# Shaping a minibinder against an archaeal nuclear transport factor 2 family protein

Target sequence: MTNAKDVVNGFQKALGKGDFKAARTFLDDHLKFVGPFESFDRPEPYLASLERLHHIIARVEPKKMFVDGDDVCLLYDMVTNTPAGTAFISEWHQVRGDKIAAIRVVFDPRPFVPMFNR

Starting binder sequence: MSKEERKRRLYKILRRIGKVIKRLEDKPVDEVLEALKALVKKYWPYLDKDEKNVVIFVILQELDRYKRRGGLKSYEELKKRAEAVLAKVAE

Backbone model:
């Protein structure tokens, strides 16, 4: 029996390796993603956005994981090689079966606004 | 050049990239890429590796926004073309 923690850890491991094909296998076909700058209702544009971010991310520094049934929330620092520096991120995954069905990301977007040219 | 001065210069370049794409949003991808190449070529020798990566990130992001607004090209095609443009500028 696959639990939500294992699904999210598998997804995060694939992303850490830059293996977006493997990462895709953890995502529901109707994934809903919401963040401060972008929202997606399919996994492919979300993964494409993460691939672009690879250019500016130096590393991810985990802080804490909370698990409550099918909900998995990751708290981590995203360290960037940009003048915006480090973002402390809350990333909430909602798992359904063996797939992530929704992701909600919260962080202070203000230092990053110049790079997202909104 | 101080850290703050480098930041200000970098952000000015990013704003100019956004303006180029907005001005050309209804034009063929090739025309947009040529305008971006001209802009980047002026600044590229003066940017360090991290600043170049920020510029690459922003260009790819803006091209993706352009694709979603006016055309259906794969991210891989857009990435390939943008990287080729940026590699040519480095020559």

The target was a nuclear transport factor 2 family protein from Archaea, possibly a single domain of it. Its binding site combined a helical stretch carrying Arg52, Leu53, His55 and Ile56, a loop from Asn81 to Ala84, and a nonpolar patch around Pro114, Met115 and Phe116.

The 91-residue binder laid helix 3 across this site, with helix 1 against the target's Pro83, Pro114 and Met115, and helix 4 reaching its Glu51. All structures and effects on binding were computed, not measured. Each variant was made from, and compared with, the best design up to that point, called the current lead.

## The helices facing the site

Changing binder leucine 14 to glycine was expected to hurt badly. In helix 1, leucine had rested against the target's Met115, whereas glycine only grazed its Arg118. Other packing also disappeared, including that of binder Tyr11 on target Pro83 and binder Val58 on Met115. Glycine probably both removed nonpolar surface and loosened the helix.

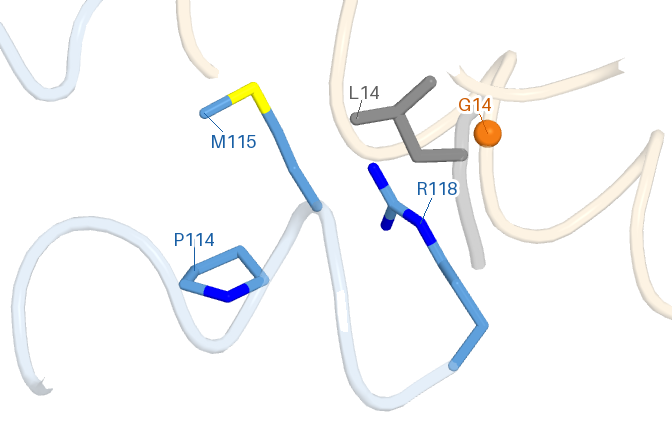
Leucine 14 to glycine, with the old side chain in gray, the new residue in orange, and target Pro114, Met115 and Arg118 in blue. Here and below, any dashes link polar atoms that lie close in one sampled model; the text counts only contacts that most of the models share.

In binder helix 4, tyrosine 75 to valine was predicted to make little difference. The tyrosine only brushed the target's Arg52 in this design, and valine made no lasting contact, so there was apparently little to lose. Tyrosine stayed.

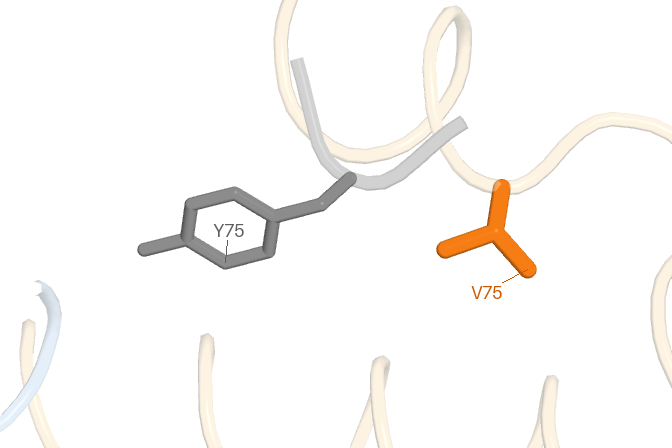
Tyrosine 75 to valine, with the old binder laid onto the new pose and no target residue near enough to draw.

Binder aspartate 50 to asparagine was expected neither to help nor to hurt. Both side chains lay against the target's Asn81, suggesting that this helix 3 contact did not need a charge. Some contacts elsewhere were exchanged without net benefit, and the change was not kept.

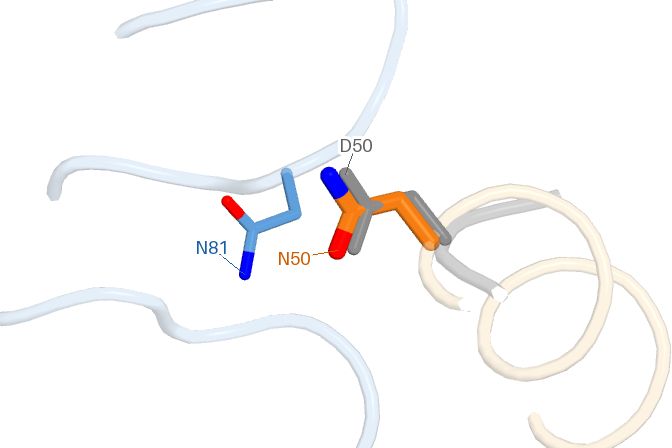
Aspartate 50 to asparagine, beside target Asn81.

Changing binder valine 20 to isoleucine was expected to help, and this variant became the current lead. Neither residue, in helix 1, touched the target steadily. Elsewhere, binder Phe57 gained packing on target Met115, and binder Gln61 moved its hydrogen bond from the Met115 backbone to target Arg52. Binder Arg68 no longer sat near the like charge of Arg52, although binder Arg65 approached target Arg118 and binder Leu60 left target His55. The larger side chain may have adjusted the binder's internal packing, an indirect effect that the contacts could not establish.

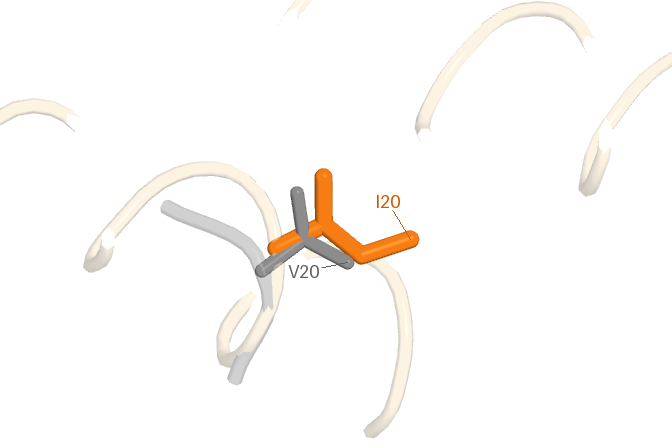
Valine 20 to isoleucine, with no target residue close enough to show.

## The middle of helix 3

Binder valine 54 to isoleucine came out about neutral in the prediction and was not adopted. Isoleucine met the same target residues, Thr82 and Met115, so the site seemed to have room for an extra carbon. A new hydrogen bond from binder Arg68 to the backbone of target Ser39 brought no evident advantage.

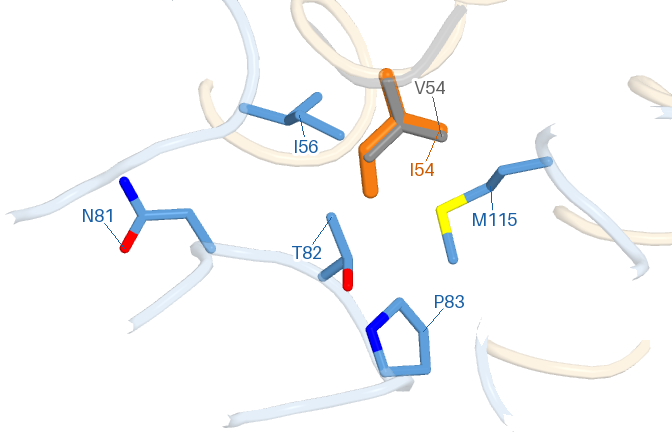
Valine 54 to isoleucine, among target Ile56, Asn81, Thr82, Pro83 and Met115.

The change of binder phenylalanine 57 to isoleucine was expected to hurt severely. The ring had nestled among the target's Arg52, Leu53, Ile56, Met115 and Phe116, and without it the binder could not be placed reliably. Isoleucine is also hydrophobic, but its shorter, branched shape presumably could not span the same surface.

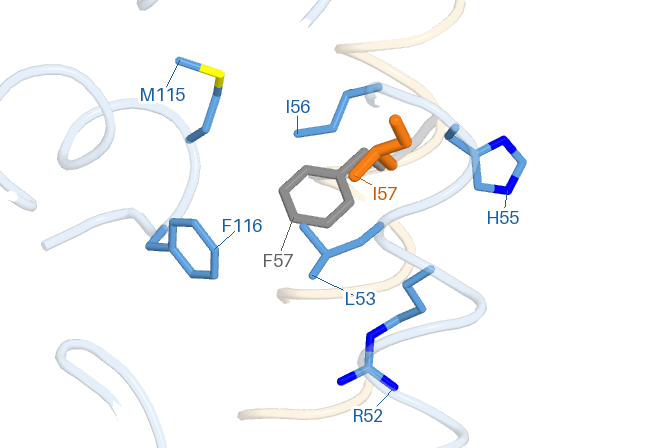
Phenylalanine 57 to isoleucine, laid onto the earlier pose, with target Arg52, Leu53, His55, Ile56, Met115 and Phe116.

Trimming binder valine 58 to alanine left predicted binding about the same. Valine had leaned on the target's Met115, which alanine hardly reached, so this contact appeared to contribute little. The current lead retained valine.

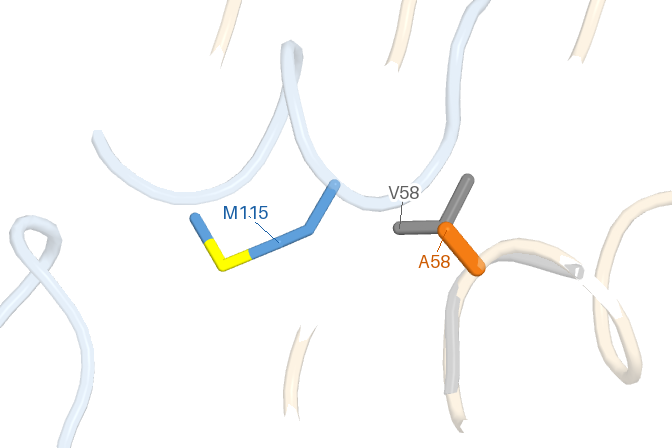
Valine 58 to alanine, next to target Met115.

## The target's prolines and Arg52

Binder tyrosine 11 to glutamate was expected to hurt. The tyrosine had lain against both Pro83 and Pro114 of the target, while glutamate kept only Pro114. Aromatic rings pack well on proline, and a charged, flexible side chain was probably a poor substitute.

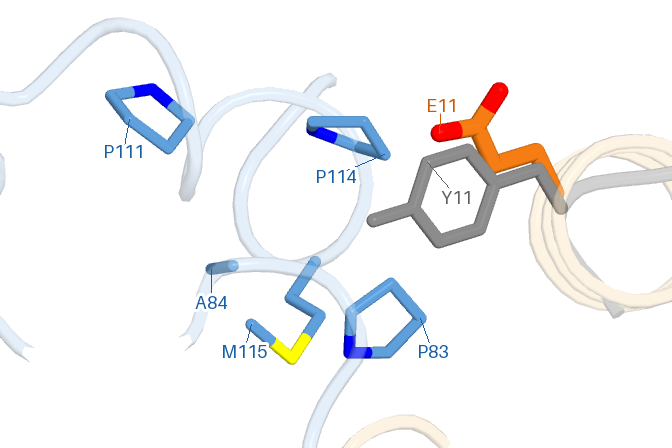
Tyrosine 11 to glutamate, with target Pro83, Ala84, Pro111, Pro114 and Met115.

Converting binder aspartate 64 to asparagine was expected to help, and the change joined Ile20 in the current lead. This helix 3 aspartate had formed a salt bridge with the target's Arg52, but it also sat close to the target's negative Glu38. Asparagine gave up the bridge and the like-charge pairing while still resting on Arg52. In helix 4, binder Leu72 gained packing on target Glu44, and binder Tyr75 on Arg52. Relief of repulsion, together with the added packing, plausibly outweighed the lost salt bridge.

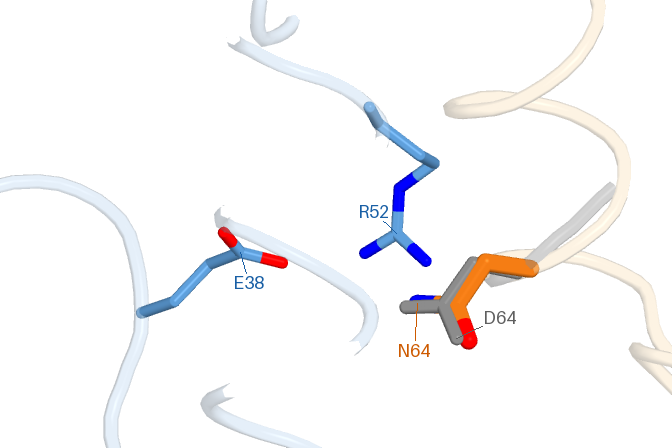
Aspartate 64 to asparagine, with target Glu38 and Arg52.

## Along helices 3 and 4

Binder valine 54 to methionine was expected to hurt greatly. Methionine kept the contact with target Thr82 but traded Met115 for Ala84 and Phe112, and the binder shifted on the target. Binder Tyr11 lost target Pro83, and binder Leu72 lost target Glu44. Since isoleucine had been tolerated earlier, the trouble probably lay in methionine's longer, unbranched reach.

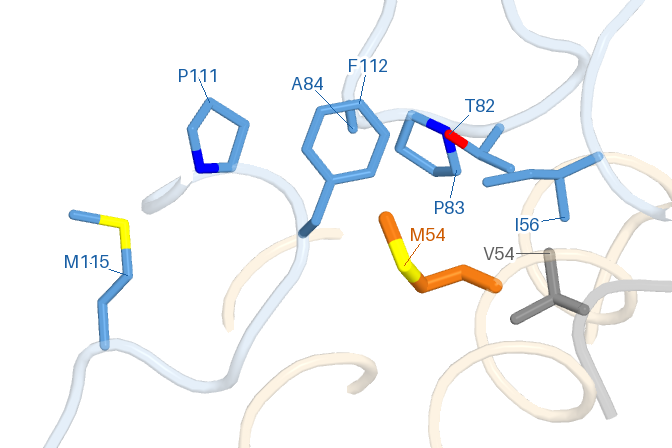
Valine 54 to methionine, among target residues including Thr82, Ala84, Phe112 and Met115.

A large loss was predicted for binder glutamate 62 to glutamine. The glutamate had no stable target contact, and glutamine merely skimmed the target's Phe116 and Asn117. Binder Tyr75 gained target Ala48, while the packing of Leu72 was lost. These small differences did not readily explain so large an effect.

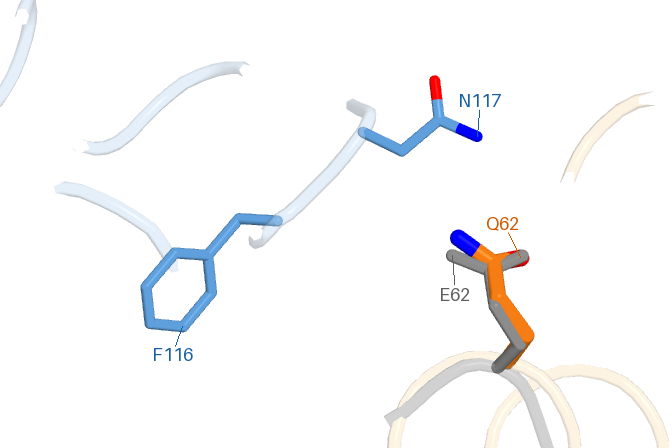
Glutamate 62 to glutamine, near target Phe116 and Asn117.

Changing binder tyrosine 75 to aspartate was expected to do considerable harm. In the current lead, tyrosine both lay against the target's Arg52 and hydrogen-bonded to it. Aspartate offered a salt bridge instead, while binder Val54 lost target Met115 and binder Leu72 lost target Glu44. Position 75 had accepted valine when it scarcely reached the target, but it seemed to matter once the ring was engaged.

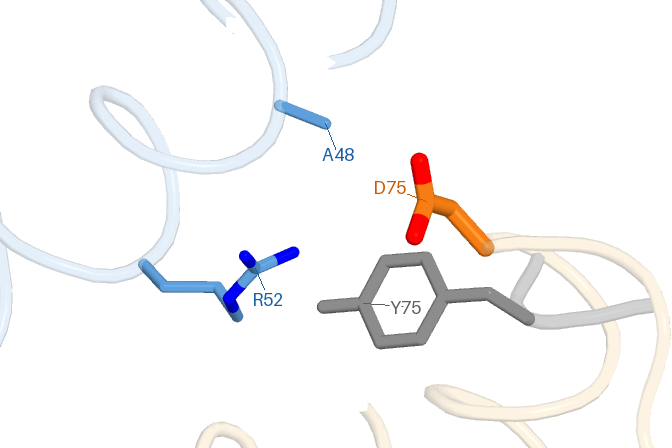
Tyrosine 75 to aspartate, beside target Ala48 and Arg52.

Binder valine 58 to glutamate was expected to hurt a great deal. Packing on the target's Met115 gave way to a salt bridge with its Arg118, and binder Leu72 again came off target Glu44. Alanine had been tolerated here, so lost packing alone was an unlikely cause. More probably, placing a charge beside the nonpolar patch cost more than the bridge returned.

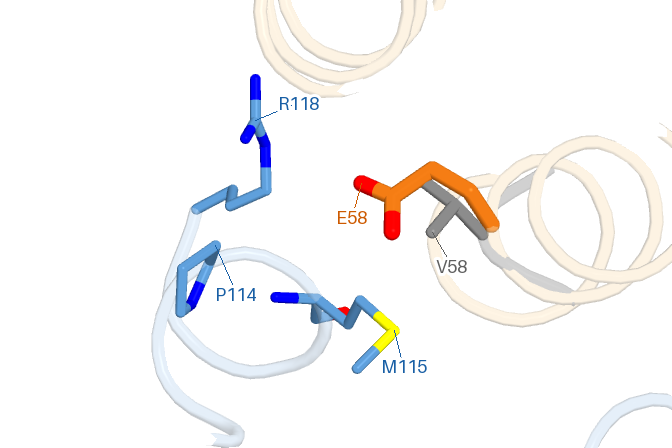
Valine 58 to glutamate, with target Pro114, Met115 and Arg118.

## Helix 1 and the aromatic contacts

Shortening binder isoleucine 13 to valine was expected to hurt. Neither residue held a contact with the target, so the interface offered no explanation. The smaller side chain may have supported the binder's own fold less well.

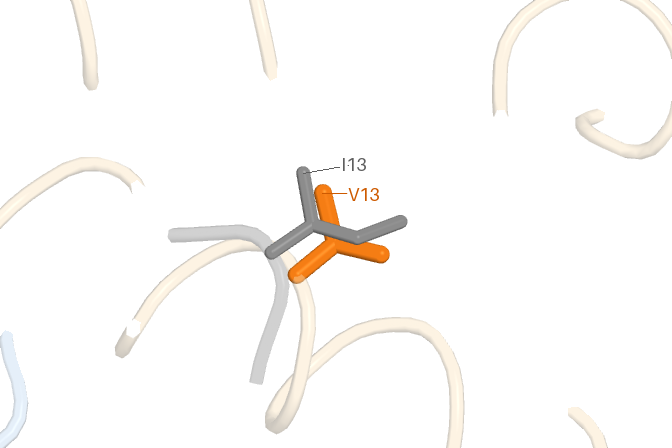
Isoleucine 13 to valine, with no target residue within drawing range.

For binder tyrosine 11 to phenylalanine, the expected harm was large. The ring still met the target's Pro83 and Pro114, and the only contact lost was that of binder Leu72 with target Glu44. The result suggested a role for the hydroxyl, although no hydrogen bond from it to the target was seen to account for this.

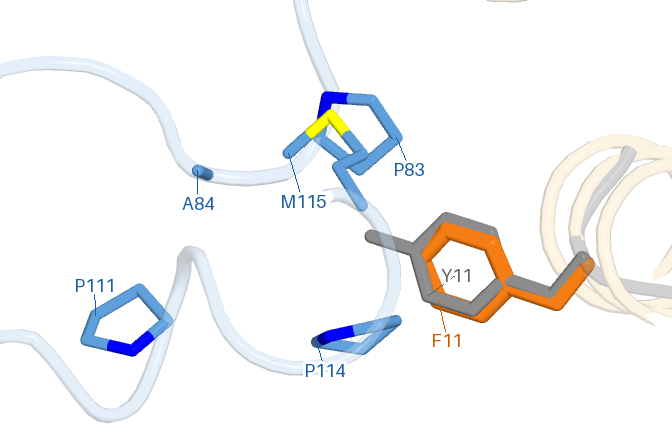
Tyrosine 11 to phenylalanine, with target Pro83, Ala84, Pro111, Pro114 and Met115.

Binder tyrosine 75 to lysine was expected to hurt sharply. Lysine kept neither the packing nor the hydrogen bond with target Arg52, and binder Val54 and Leu72 lost target Met115 and Glu44, respectively. Repulsion from the arginine may have contributed, but with both charges faring poorly here, loss of the tyrosine's contacts was the simpler inference.

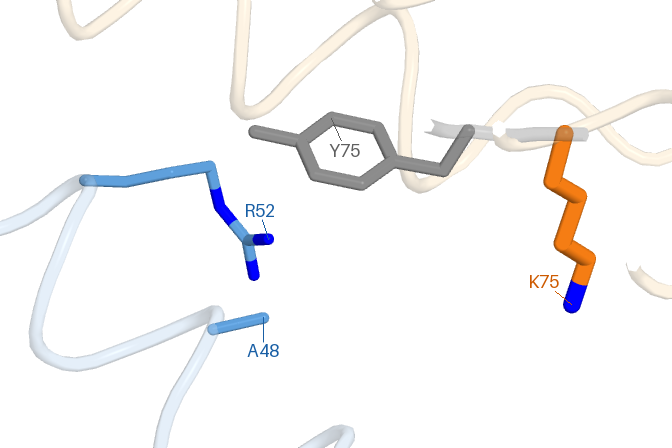
Tyrosine 75 to lysine, near target Ala48 and Arg52.

Binder phenylalanine 57 to isoleucine, now tried with Asn64 present, was again expected to hurt severely. The ring had been seated against the target's Arg52, Leu53, Ile56 and Phe116, and the variant yielded no trustworthy bound arrangement. The added helix 4 contacts apparently could not compensate.

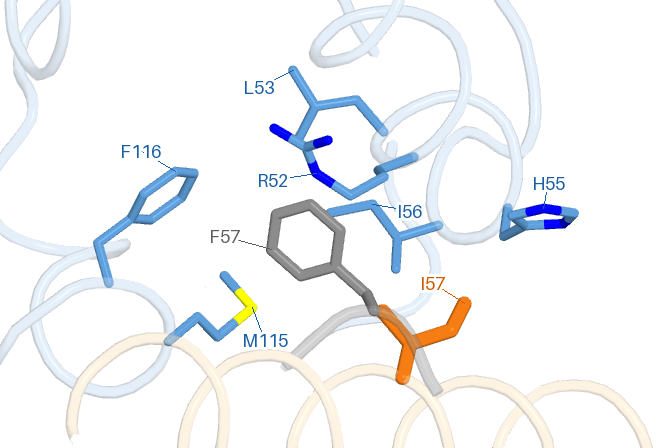
Phenylalanine 57 to isoleucine, overlaid on the earlier pose, with target Arg52, Leu53, His55, Ile56, Met115 and Phe116.

## The whole interface

The best design carried valine 20 to isoleucine and aspartate 64 to asparagine. It was predicted to be a far better binder than the starting design, and its interface was modelled with confidence.

Final binder sequence: MSKEERKRRLYKILRRIGKIIKRLEDKPVDEVLEALKALVKKYWPYLDKDEKNVVIFVILQELNRYKRRGGLKSYEELKKRAEAVLAKVAE

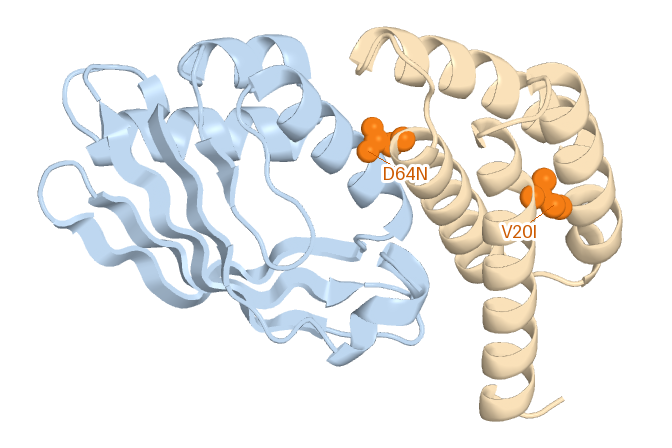
The final complex, with the target in pale blue, the binder in pale orange, and side chains that differ from the start as orange spheres.

The predictions favored a binder anchored by aromatic side chains: Phe57 against the target's Arg52, Leu53, Ile56 and Phe116, Tyr11 against its Pro83 and Pro114, and Tyr75 on its Arg52 once helix 4 was engaged. Near target Met115, they favored a compact, branched valine or isoleucine at binder position 54 and a small nonpolar residue at 58. Leucine was much preferred to glycine at 14, although its direct contact did not persist in the final model. Beside target Glu38 and Arg52, neutral asparagine suited binder position 64 better than aspartate. Away from direct contact, isoleucine was favored at binder positions 13 and 20, and glutamate at 62.

The changes to avoid in the binder were isoleucine at 57, methionine at 54, a negative charge at 58, either charge at 75, and glutamate or even phenylalanine at 11. On this target, the predictions favored well-fitted packing and neutral hydrogen bonds over salt bridges gained at their expense.